Side-chain swaps in an antibody Fv against UPF0235 protein CK551_01920

The target, UPF0235 protein CK551_01920 from Planctomycetota: MPKIALHPDGLVLSIRVQPGARKNSIHGVHDGALKVSVQAAPEDGKANDAIMELLKKSLSIKRNQIEMLSGQTSRNKKILIRELKLEELAQKIHTLI

The starting Fv: VH: QVQLQQSGPELVRPGASVKISCKASGYTFTNYHMNWVKQRPGQGLEWIGWISPRSGNTKYNEKFKGKATLTVDKSSSTAFMQLSSLTSEDSAVYFCATQELQGLSYWGQGTTVTVSS VL: DIVMTQAAFSNPVTLGTSASISCRSSKSVTFDDGNTLLYWYLQRPGQSPQLLIYRASIRFSGVPDRFSGSGSGTDFALRISRVEAEDVGVYYCGQGLFNPDTFGTGTKLELK

Modelled complex:
């Protein structure tokens, strides 16, 4: 289970990103971060857009529930997720890993 | 400086509906969920549900689905709860409360609803 | 639904001494990472509840340091050192890990 931190506005999920992969997927945990692969290249913002779409779709949440808080140019990113309880987010992630 | 000002007490007949309001000030209304809680003597506190002013999305305690309807008006920073098909079981004090860190941080003063038989 | 159990009354205390209020949950409200979504509220006579403690042990903004929370898993306590007259009221524990949010039935703090 990846690290999920409390935030005044929701929950913060740590992710570790592998850009330039064969497919977009969520595939386990590395050092407390959810491992995410995307086909998009690491620069020009396309990887970030692909990550947000993958998380939105995989967690079955709306785009306005999800925001990248930090790591826009890093493989280590912090993602704010709104409108879920900690246990709800954990259950959703459990089905993916 | 965070304040939640609720509408005044309501005396209503069985079978009617009531809509109570919660006006927020002292913080950015769209940043936090607004929750509603029921308090009856001897029954403690029951969570009804929340509404996100940011998205309009709601979550309800299953016990209150069909009973309570939560809405917001962003322009007036006001949240509303409508209670329908009132019975004596609905006589209670109802609180609005902000959500922060997954808990209920600031509370309104409460609105007493009395359903007369 | 998670049941939160509290005694209806605390042991009576003298002003200036300490009080302890217990809460037990029917299921662990400590998440796998150690986060404990357990909250303490005070409702003074004629007032609405106010948040005192979140995450079992962290004081909310403006709460005096004579309030402290402890516990994990299913067993929790709120300790009030140097009880003041304004501390009289009903204390509720609540959990926020599972839907729906649930609260204890409240413990009334009594003075001798």
């Amino acid at each position: 289970m990846p690290k999920i931190a409390l935030h005044p506005d929701g929950l913060v999920l740590s992710i570790r990103v592998q850009p330039g992969a064969r497919k977009n997927s969520i595939h386990g945990v590395h050092d407390g971060a959810l491992k995410v692969s995307v086909q998009a290249a690491p620069e020009d913002g396309k990887a970030n857009d692909a990550i947000m779409e993958l998380l939105k779709k995989s967690l079955s949440i709306k785009r306005n529930q999800i925001e990248m808080l930090s790591g826009q140019t890093s493989r280590n990113k912090k993602i704010l997720i709104r409108e879920l309880k900690l246990e709800e987010l954990a259950q959703k992630i459990h089905t993916l890993i | 400086q965070v304040q939640l000002q609720q509408s005044g007490p309501e005396l209503v007949r069985p079978g009617a509906s009531v809509k109570i309001s919660c006006k927020a000030s002292g913080y950015t209304f769209t940043n936090y969920h607004m929750n509603w809680v029921k308090q009856r003597p001897g029954q403690g506190l029951e969570w009804i549900g929340w509404i996100s002013p940011r998205s309009g999305n709601t979550k309800y305690n299953e016990k209150f689905k069909g009973k309570a309807t939560l809405t917001v008006d962003k322009s007036s920073s006001t949240a509303f709860m409508q209670l329908s098909s009132l019975t004596s079981e609905d006589s209670a004090v109802y609180f609005c409360a902000t959500q922060e860190l997954q808990g209920l941080s600031y509370w309104g003063q409460g609105t007493t609803v009395t359903v007369s038989s | 639904d998670i049941v939160m159990t509290q005694a209806a009354f605390s042991n009576p205390v003298t002003l200036g001494t300490s009080a302890s209020i217990s809460c037990r949950s029917s299921k662990s409200v400590t998440f796998d990472d150690g986060n404990t979504l357990l909250y303490w509220y005070l409702q003074r006579p004629g007032q609405s509840p106010q948040l005192l403690i979140y995450r079992a042990s962290i004081r909310f903004s403006g709460v005096p340091d004579r309030f402290s929370g402890s516990g994990s898993g299913t067993d929790f306590a709120l300790r009030i050192s140097r009880v003041e007259a304004e501390d009289v009221g009903v204390y509720y524990c609540g959990q926020g890990l599972f839907n729906p949010d649930t609260f204890g039935t409240g413990t009334k703090l009594e003075l001798k």

The site combines the target's N-terminal strands and loop (Leu6 to Leu11), a stretch running from Arg82 into a helix at Leu86 to Ala90, and nearby Lys62 and Asn64. Antibody residues are marked HC (heavy chain) or LC (light chain) and numbered sequentially along each chain; unmarked residues are the target's. All structures and binding changes here are predictions, not measurements. The starting Fv is the first lead.

1. Swapping HC serine 55 to valine and LC arginine 55 to leucine is predicted to reduce affinity sharply. In the current lead, HC Ser55 in CDR-H2 hydrogen-bonds to Glu83, and LC Arg55 in CDR-L2 rests against Leu6. Valine has no hydroxyl to offer the carboxylate, and leucine has less reach than arginine. Either could matter, but the variant cannot be placed reliably on the target.

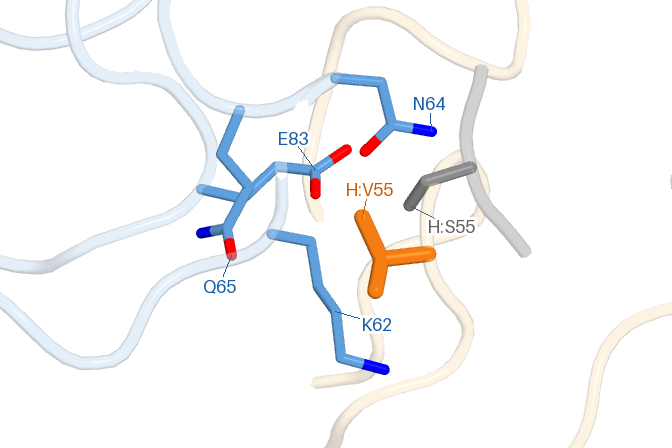
HC serine 55 to valine near Lys62, Asn64 and Glu83, with the old side chain gray, the new one orange and target residues blue. In every panel, a dashed line is a polar contact in that particular model; a bond that most other predictions lack is treated as absent in the text.

2. With HC asparagine 31 to leucine and LC leucine 97 to tyrosine, the complex is expected to be much less stable. HC Asn31 in CDR-H1 only grazes Asp9, while LC Leu97 in CDR-L3 sits against Leu86 and Glu87. Leucine is a poor partner for an acid, and tyrosine may be too bulky, though no dependable model of the complex emerges to check this.

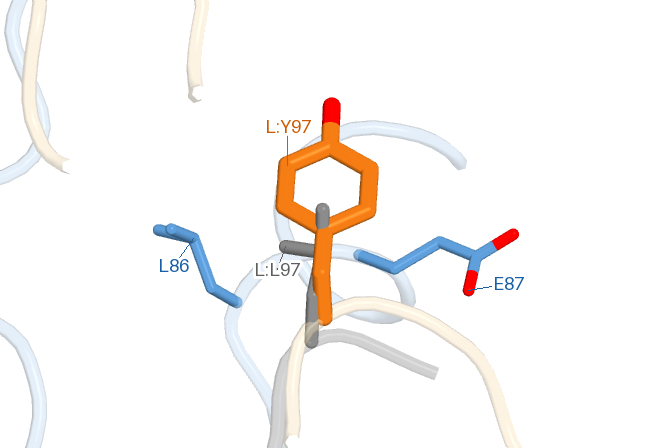
LC leucine 97 to tyrosine, with Leu86 and Glu87.

3. For HC glutamine 99 to methionine plus LC aspartate 101 to tyrosine, the computed call is a large loss. HC Gln99 in CDR-H3 hardly reaches Pro8, whereas LC Asp101 in CDR-L3 forms a salt bridge with Lys85. Tyrosine removes that charge and adds bulk, a plausible cost, but the variant's binding mode is unresolved.

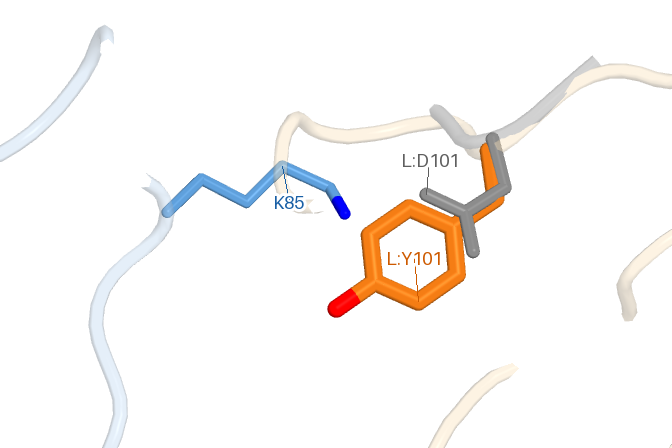
LC aspartate 101 to tyrosine beside Lys85, overlaid on the earlier design's pose.

4. HC asparagine 31 to lysine and LC glycine 34 to glutamate make the Fv bind far better in the prediction. HC Lys31 lies against Asp9, which asparagine only brushed. LC Glu34 in CDR-L1 just reaches Lys3, where glycine had no lasting contact. Each puts an opposite charge near a target residue, which may explain the gain. HC Tyr32 also picks up Asp9, HC Arg54 hydrogen-bonds to the Asn64 backbone, and HC Leu101 makes a backbone hydrogen bond with Pro8. This becomes the current lead.

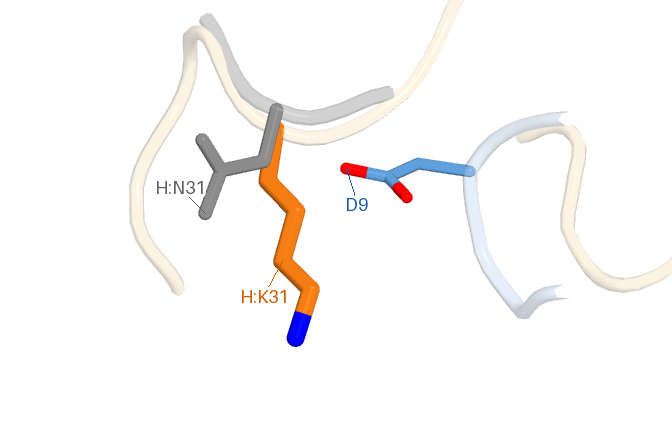
HC asparagine 31 to lysine, with Asp9.

5. The variant with HC glutamine 102 to leucine and LC asparagine 99 to glutamine is predicted to perform far worse than the current lead. HC Gln102 in CDR-H3 nestles against Leu6 and Leu11; LC Asn99 in CDR-L3 touches Lys85 and hydrogen-bonds to Glu88. Leucine sounds natural among leucines, but it branches earlier and lacks glutamine's amide. With no trustworthy structure, the blame cannot be assigned to either swap.

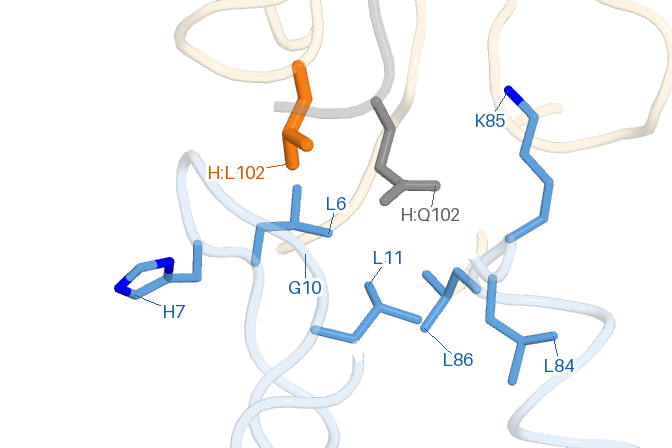
HC glutamine 102 to leucine, with Leu6, Leu11 and Leu84 among the target residues shown.

6. Introduce HC tryptophan 50 to aspartate and LC phenylalanine 31 to aspartate, and you get a steep decline in predicted binding. HC Trp50 in CDR-H2 flanks Glu83, and LC Phe31 in CDR-L1 covers Leu86 and Ala90. The bound arrangement becomes uncertain, but the chemistry suggests two problems: an acid beside an acid, and a charge on a greasy patch.

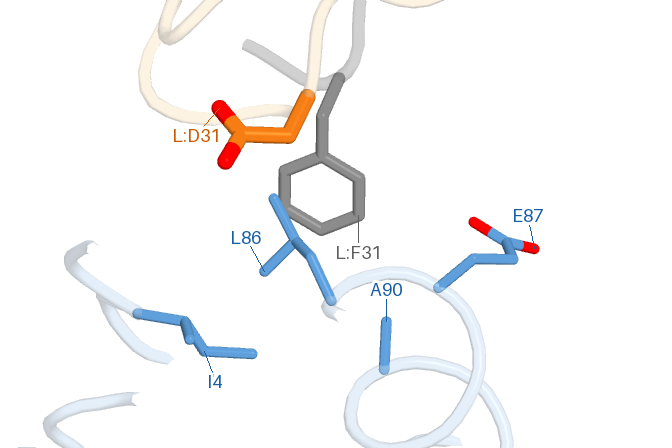
LC phenylalanine 31 to aspartate near Ile4, Leu86, Glu87 and Ala90, overlaid on the earlier design's pose.

7. HC arginine 54 to methionine with LC leucine 97 to phenylalanine is a strongly affinity-reducing change in the model. Methionine still touches Arg82 and relieves the like-charge pairing in CDR-H2, but loses the hydrogen bond to the Asn64 backbone. LC Phe97 keeps Leu86 and Glu87, while LC Phe31 gains Met1 and Ile4. The lost bond may outweigh the charge relief, or a ring at LC 97 may fit badly, as suspected in variant 2.

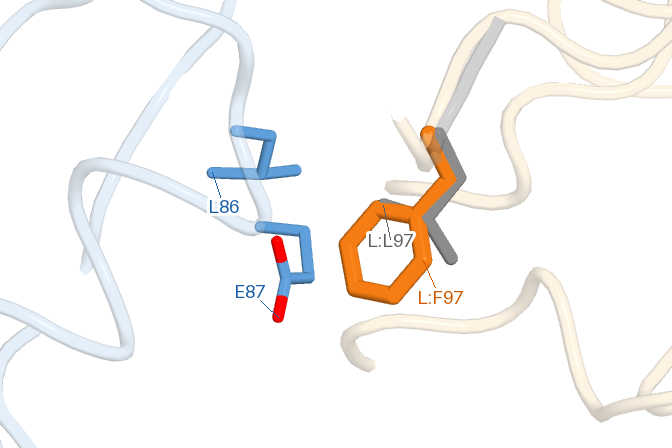
LC leucine 97 to phenylalanine, with Leu86 and Glu87.

8. If the Fv takes HC glutamine 99 to isoleucine and LC phenylalanine 31 to tryptophan, the predicted complex is far less stable. No credible placement is found. Tryptophan could crowd Leu86 and Ala90, where phenylalanine fits. HC Gln99 only skims Pro8, but as in variant 3 it gives way to a hydrophobic residue, so it might have a role in shaping its loop.

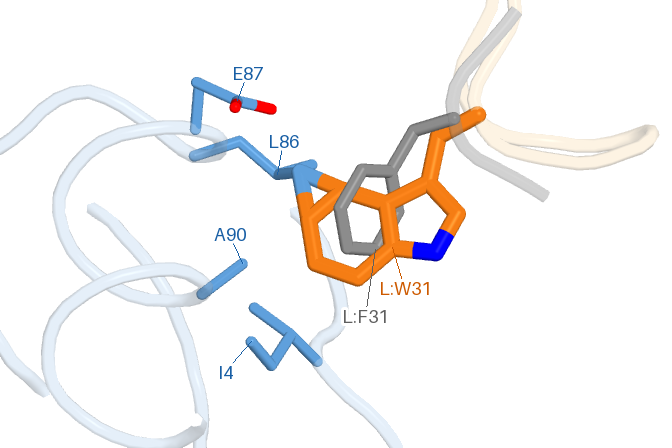
LC phenylalanine 31 to tryptophan, with Ile4, Leu86, Glu87 and Ala90.

9. The prediction for HC leucine 101 to glutamine and LC asparagine 99 to glutamate is a heavy loss. At HC 101 in CDR-H3, glutamine keeps Leu6 but gives up both the Pro8 contact and the backbone hydrogen bond. LC Glu99 still touches Lys85, but trades a hydrogen bond to Glu88 for a probably repulsive pairing of acids.

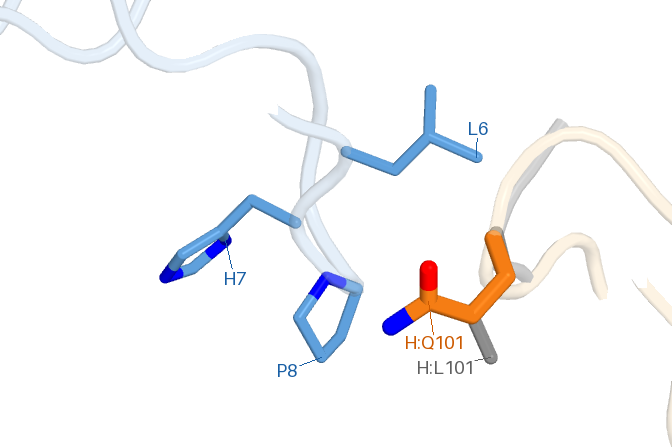
HC leucine 101 to glutamine, with Leu6, His7 and Pro8.

10. Taking HC lysine 31 to asparagine and LC phenylalanine 98 to tyrosine leaves modelled binding about the same. The restored asparagine again only brushes Asp9, and tyrosine in CDR-L3 meets Glu87 just as phenylalanine does. Unless tyrosine is compensating, this suggests that the lysine alone does not account for variant 4's gain. The lead is unchanged.

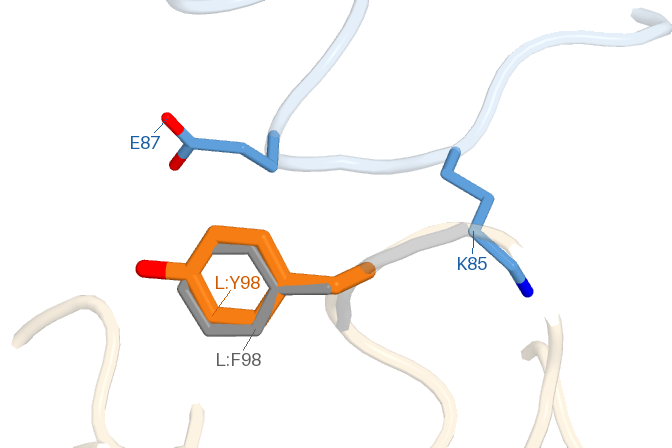
LC phenylalanine 98 to tyrosine, with Lys85 and Glu87.

11. The form carrying LC glutamate 34 to glycine and LC leucine 37 to phenylalanine is expected to do far worse than the current lead. Glycine drops the light touch on Lys3, while LC Phe37 in CDR-L1 keeps leucine's partners, Leu6 and Leu86. HC Asn57 gains a hydrogen bond to Asn64, but HC Tyr32 loses Pro8 and Asp9, and HC Glu100 loses Pro8. The missing acid or the larger ring may shift the Fv off that loop.

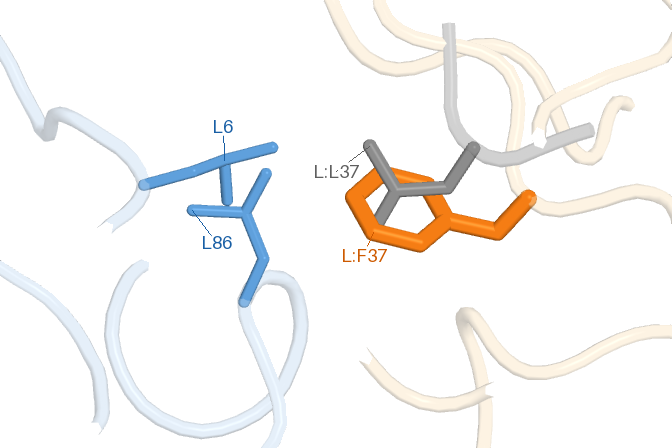
LC leucine 37 to phenylalanine, with Leu6 and Leu86.

12. Bring in HC histidine 33 to leucine and LC phenylalanine 98 to alanine, and predicted binding improves. Leucine in CDR-H1 makes less contact with Glu83 than histidine did, while alanine still touches Glu87. LC Lys27 now forms a salt bridge with Glu87, and LC Leu97 a backbone hydrogen bond with it, although the LC Gly96 backbone loses its bond to Lys85. Removing the ring may let Glu87 settle closer, but the swaps are not tested separately. Both carry forward in the new lead.

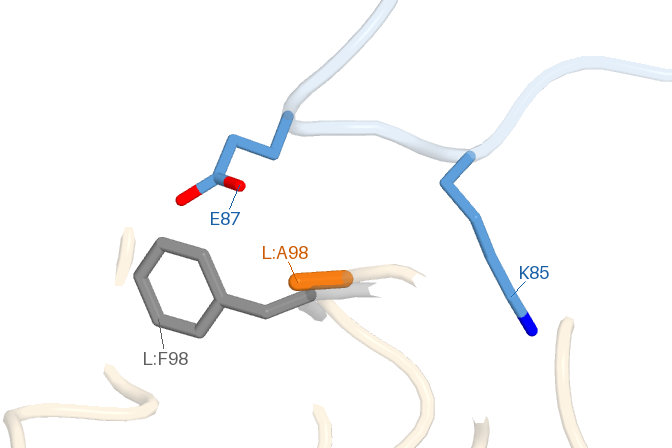
LC phenylalanine 98 to alanine, with Lys85 and Glu87.

13. Changing HC serine 52 to lysine and HC asparagine 57 to lysine reduces computed affinity. Both CDR-H2 residues originally hydrogen-bond to Glu83, and both lysines form salt bridges with it. However, the HC 57 bond to Lys62 disappears, and HC Arg54 leaves Arg82 and cedes the Asn64 backbone to HC Lys52. Long cations probably crowd a spot already lined with positive charge.

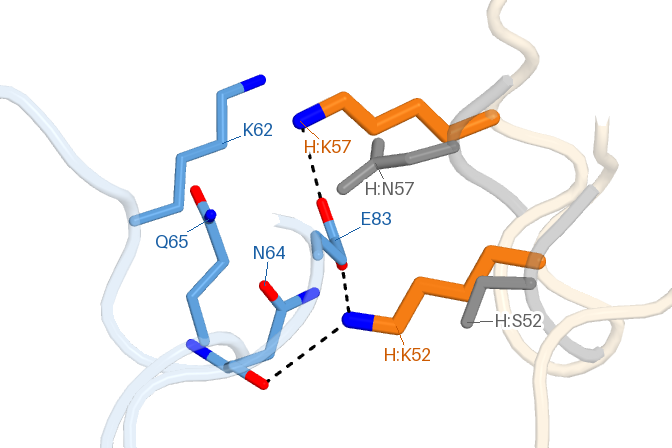
HC serine 52 to lysine and HC asparagine 57 to lysine, with Lys62, Asn64, Gln65 and Glu83.

14. With LC lysine 27 to arginine and LC glycine 96 to glutamate, the modelled complex is less stable. Arginine in CDR-L1 preserves the Glu87 salt bridge, and glutamate in CDR-L3 only skims Lys85, as glycine does, so the direct contacts explain little. Elsewhere, HC Tyr32 lets go of Pro8 and Asp9, and HC Asn57 no longer lies against Glu83. New contacts from HC Asn57 to Asn64 and LC Asn35 to Leu6 apparently do not compensate.

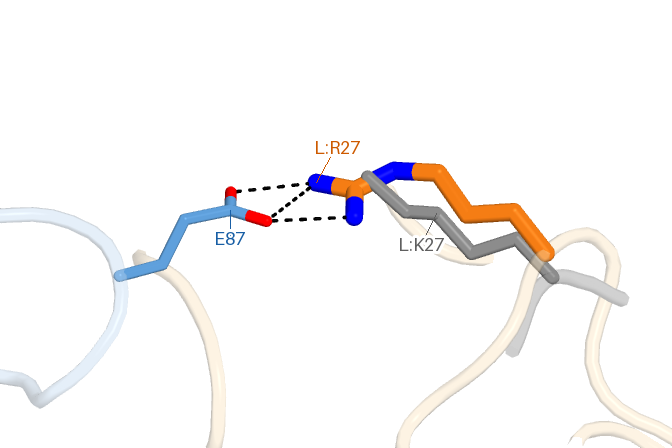
LC lysine 27 to arginine, with Glu87.

15. For LC leucine 97 to isoleucine and LC asparagine 99 to phenylalanine, the predicted call is essentially no change. Isoleucine retains the backbone bond to Glu87 but loses leucine's packing against Leu86 and Glu87. Phenylalanine forfeits the Glu88 hydrogen bond and merely grazes Lys85 and Glu88. The salt bridge that HC Lys31 makes with Asp9 in the current lead also goes. These contacts look individually less essential than you might expect, and the lead stays.

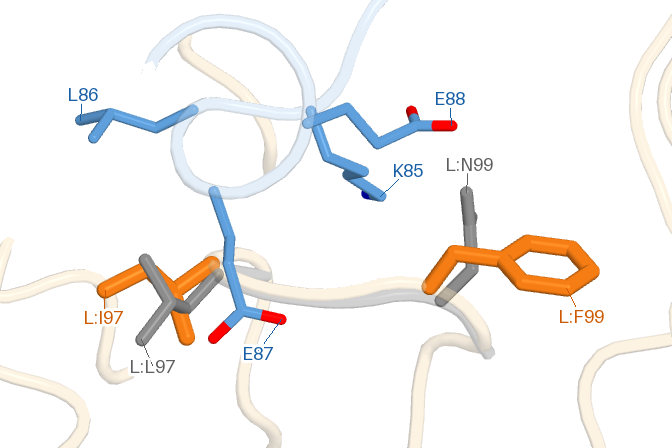
LC leucine 97 to isoleucine and LC asparagine 99 to phenylalanine, with Lys85 through Glu88.

16. HC leucine 101 to arginine and LC aspartate 101 to asparagine make no real difference to predicted binding. Arginine gives up Leu6 and His7 but, unlike glutamine in variant 9, keeps the Pro8 contact and backbone bond. Asparagine replaces the Lys85 salt bridge with a hydrogen bond, and LC Gly96 regains its backbone bond to Lys85. A neutral polar partner seems enough for that lysine. Neither swap is kept.

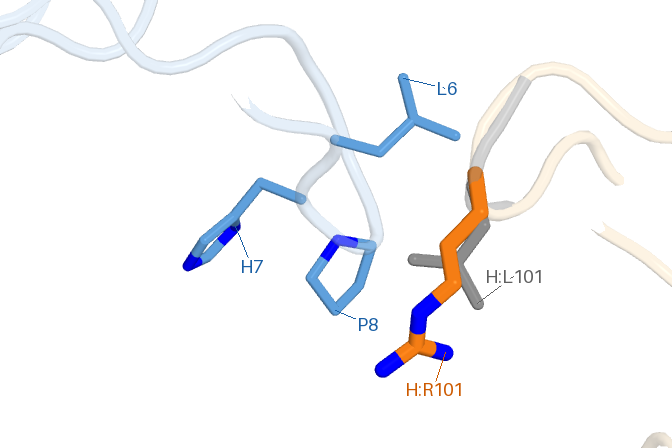
HC leucine 101 to arginine, with Leu6, His7 and Pro8.

17. The variant with HC leucine 101 to tyrosine and HC glutamine 102 to arginine is predicted to fall below the current lead. Tyrosine touches His7 and Pro8 but loses Leu6 and the backbone bond. Arginine finds no stable contact, abandoning Leu6 and Leu11. HC Tyr32 again leaves Pro8 and Asp9, and HC Asn57 gains a bond to Asn64 while losing its packing against Glu83. The larger side chains probably unseat CDR-H3.

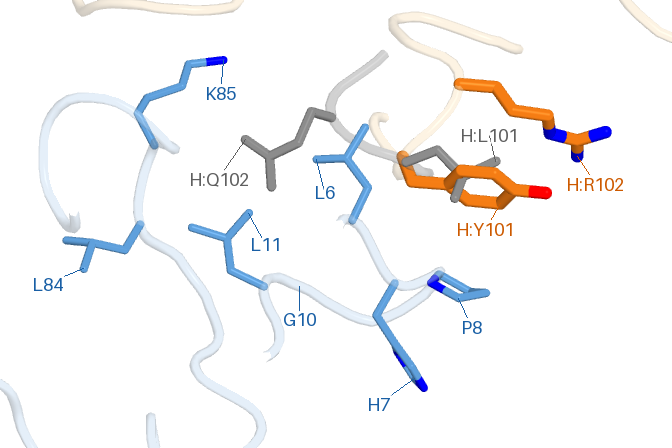
HC leucine 101 to tyrosine and HC glutamine 102 to arginine, with Leu6, His7, Pro8 and Leu11.

The best design overall is variant 12, with a confidently modelled interface and far better predicted binding than the start. It carries HC asparagine 31 to lysine, HC histidine 33 to leucine, LC glycine 34 to glutamate and LC phenylalanine 98 to alanine.

Its sequence: VH: QVQLQQSGPELVRPGASVKISCKASGYTFTKYLMNWVKQRPGQGLEWIGWISPRSGNTKYNEKFKGKATLTVDKSSSTAFMQLSSLTSEDSAVYFCATQELQGLSYWGQGTTVTVSS VL: DIVMTQAAFSNPVTLGTSASISCRSSKSVTFDDENTLLYWYLQRPGQSPQLLIYRASIRFSGVPDRFSGSGSGTDFALRISRVEAEDVGVYYCGQGLANPDTFGTGTKLELK

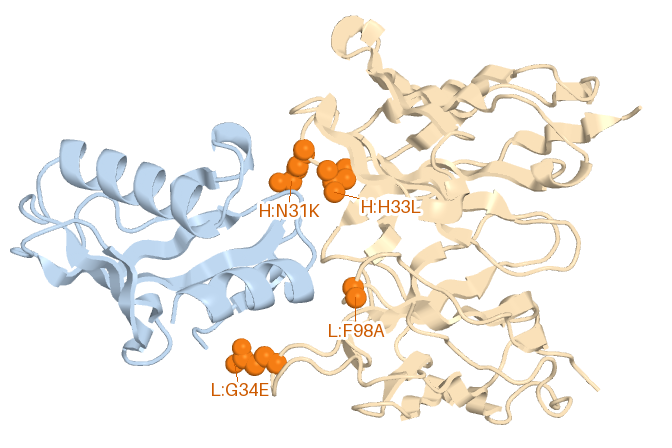
The final complex, with the target pale blue, the Fv pale orange and side chains that differ from the start as orange spheres.

So what does this target want? Every variant pairs two swaps, so advice on single positions is inference. The predictions favor opposite charges around the rim: LC Glu34 for Lys3, LC Lys27 for Glu87 and, less critically, HC Lys31 for Asp9. They favor a close hold on the Pro8 loop through HC Tyr32 and the backbone of HC 101, where leucine or arginine serves, with HC Gln102 against Leu6 and Leu11.

Leu6, Leu86 and Ala90 suit hydrophobic side chains of the existing size: LC Phe31, LC Leu37, and leucine or isoleucine at LC 97. Alanine works at LC 98, alongside HC Leu33. Glu83 suits short hydrogen-bond donors at HC 52, 55 and 57, with HC Trp50 and HC Arg54 left in place, and Lys85 accepts aspartate or asparagine at LC 101.

The predictions argue against acids beside Glu83 or Glu88, extra lysines in CDR-H2, hydrophobic replacements for HC Gln99, and larger rings against the Leu6 and Leu86 patch.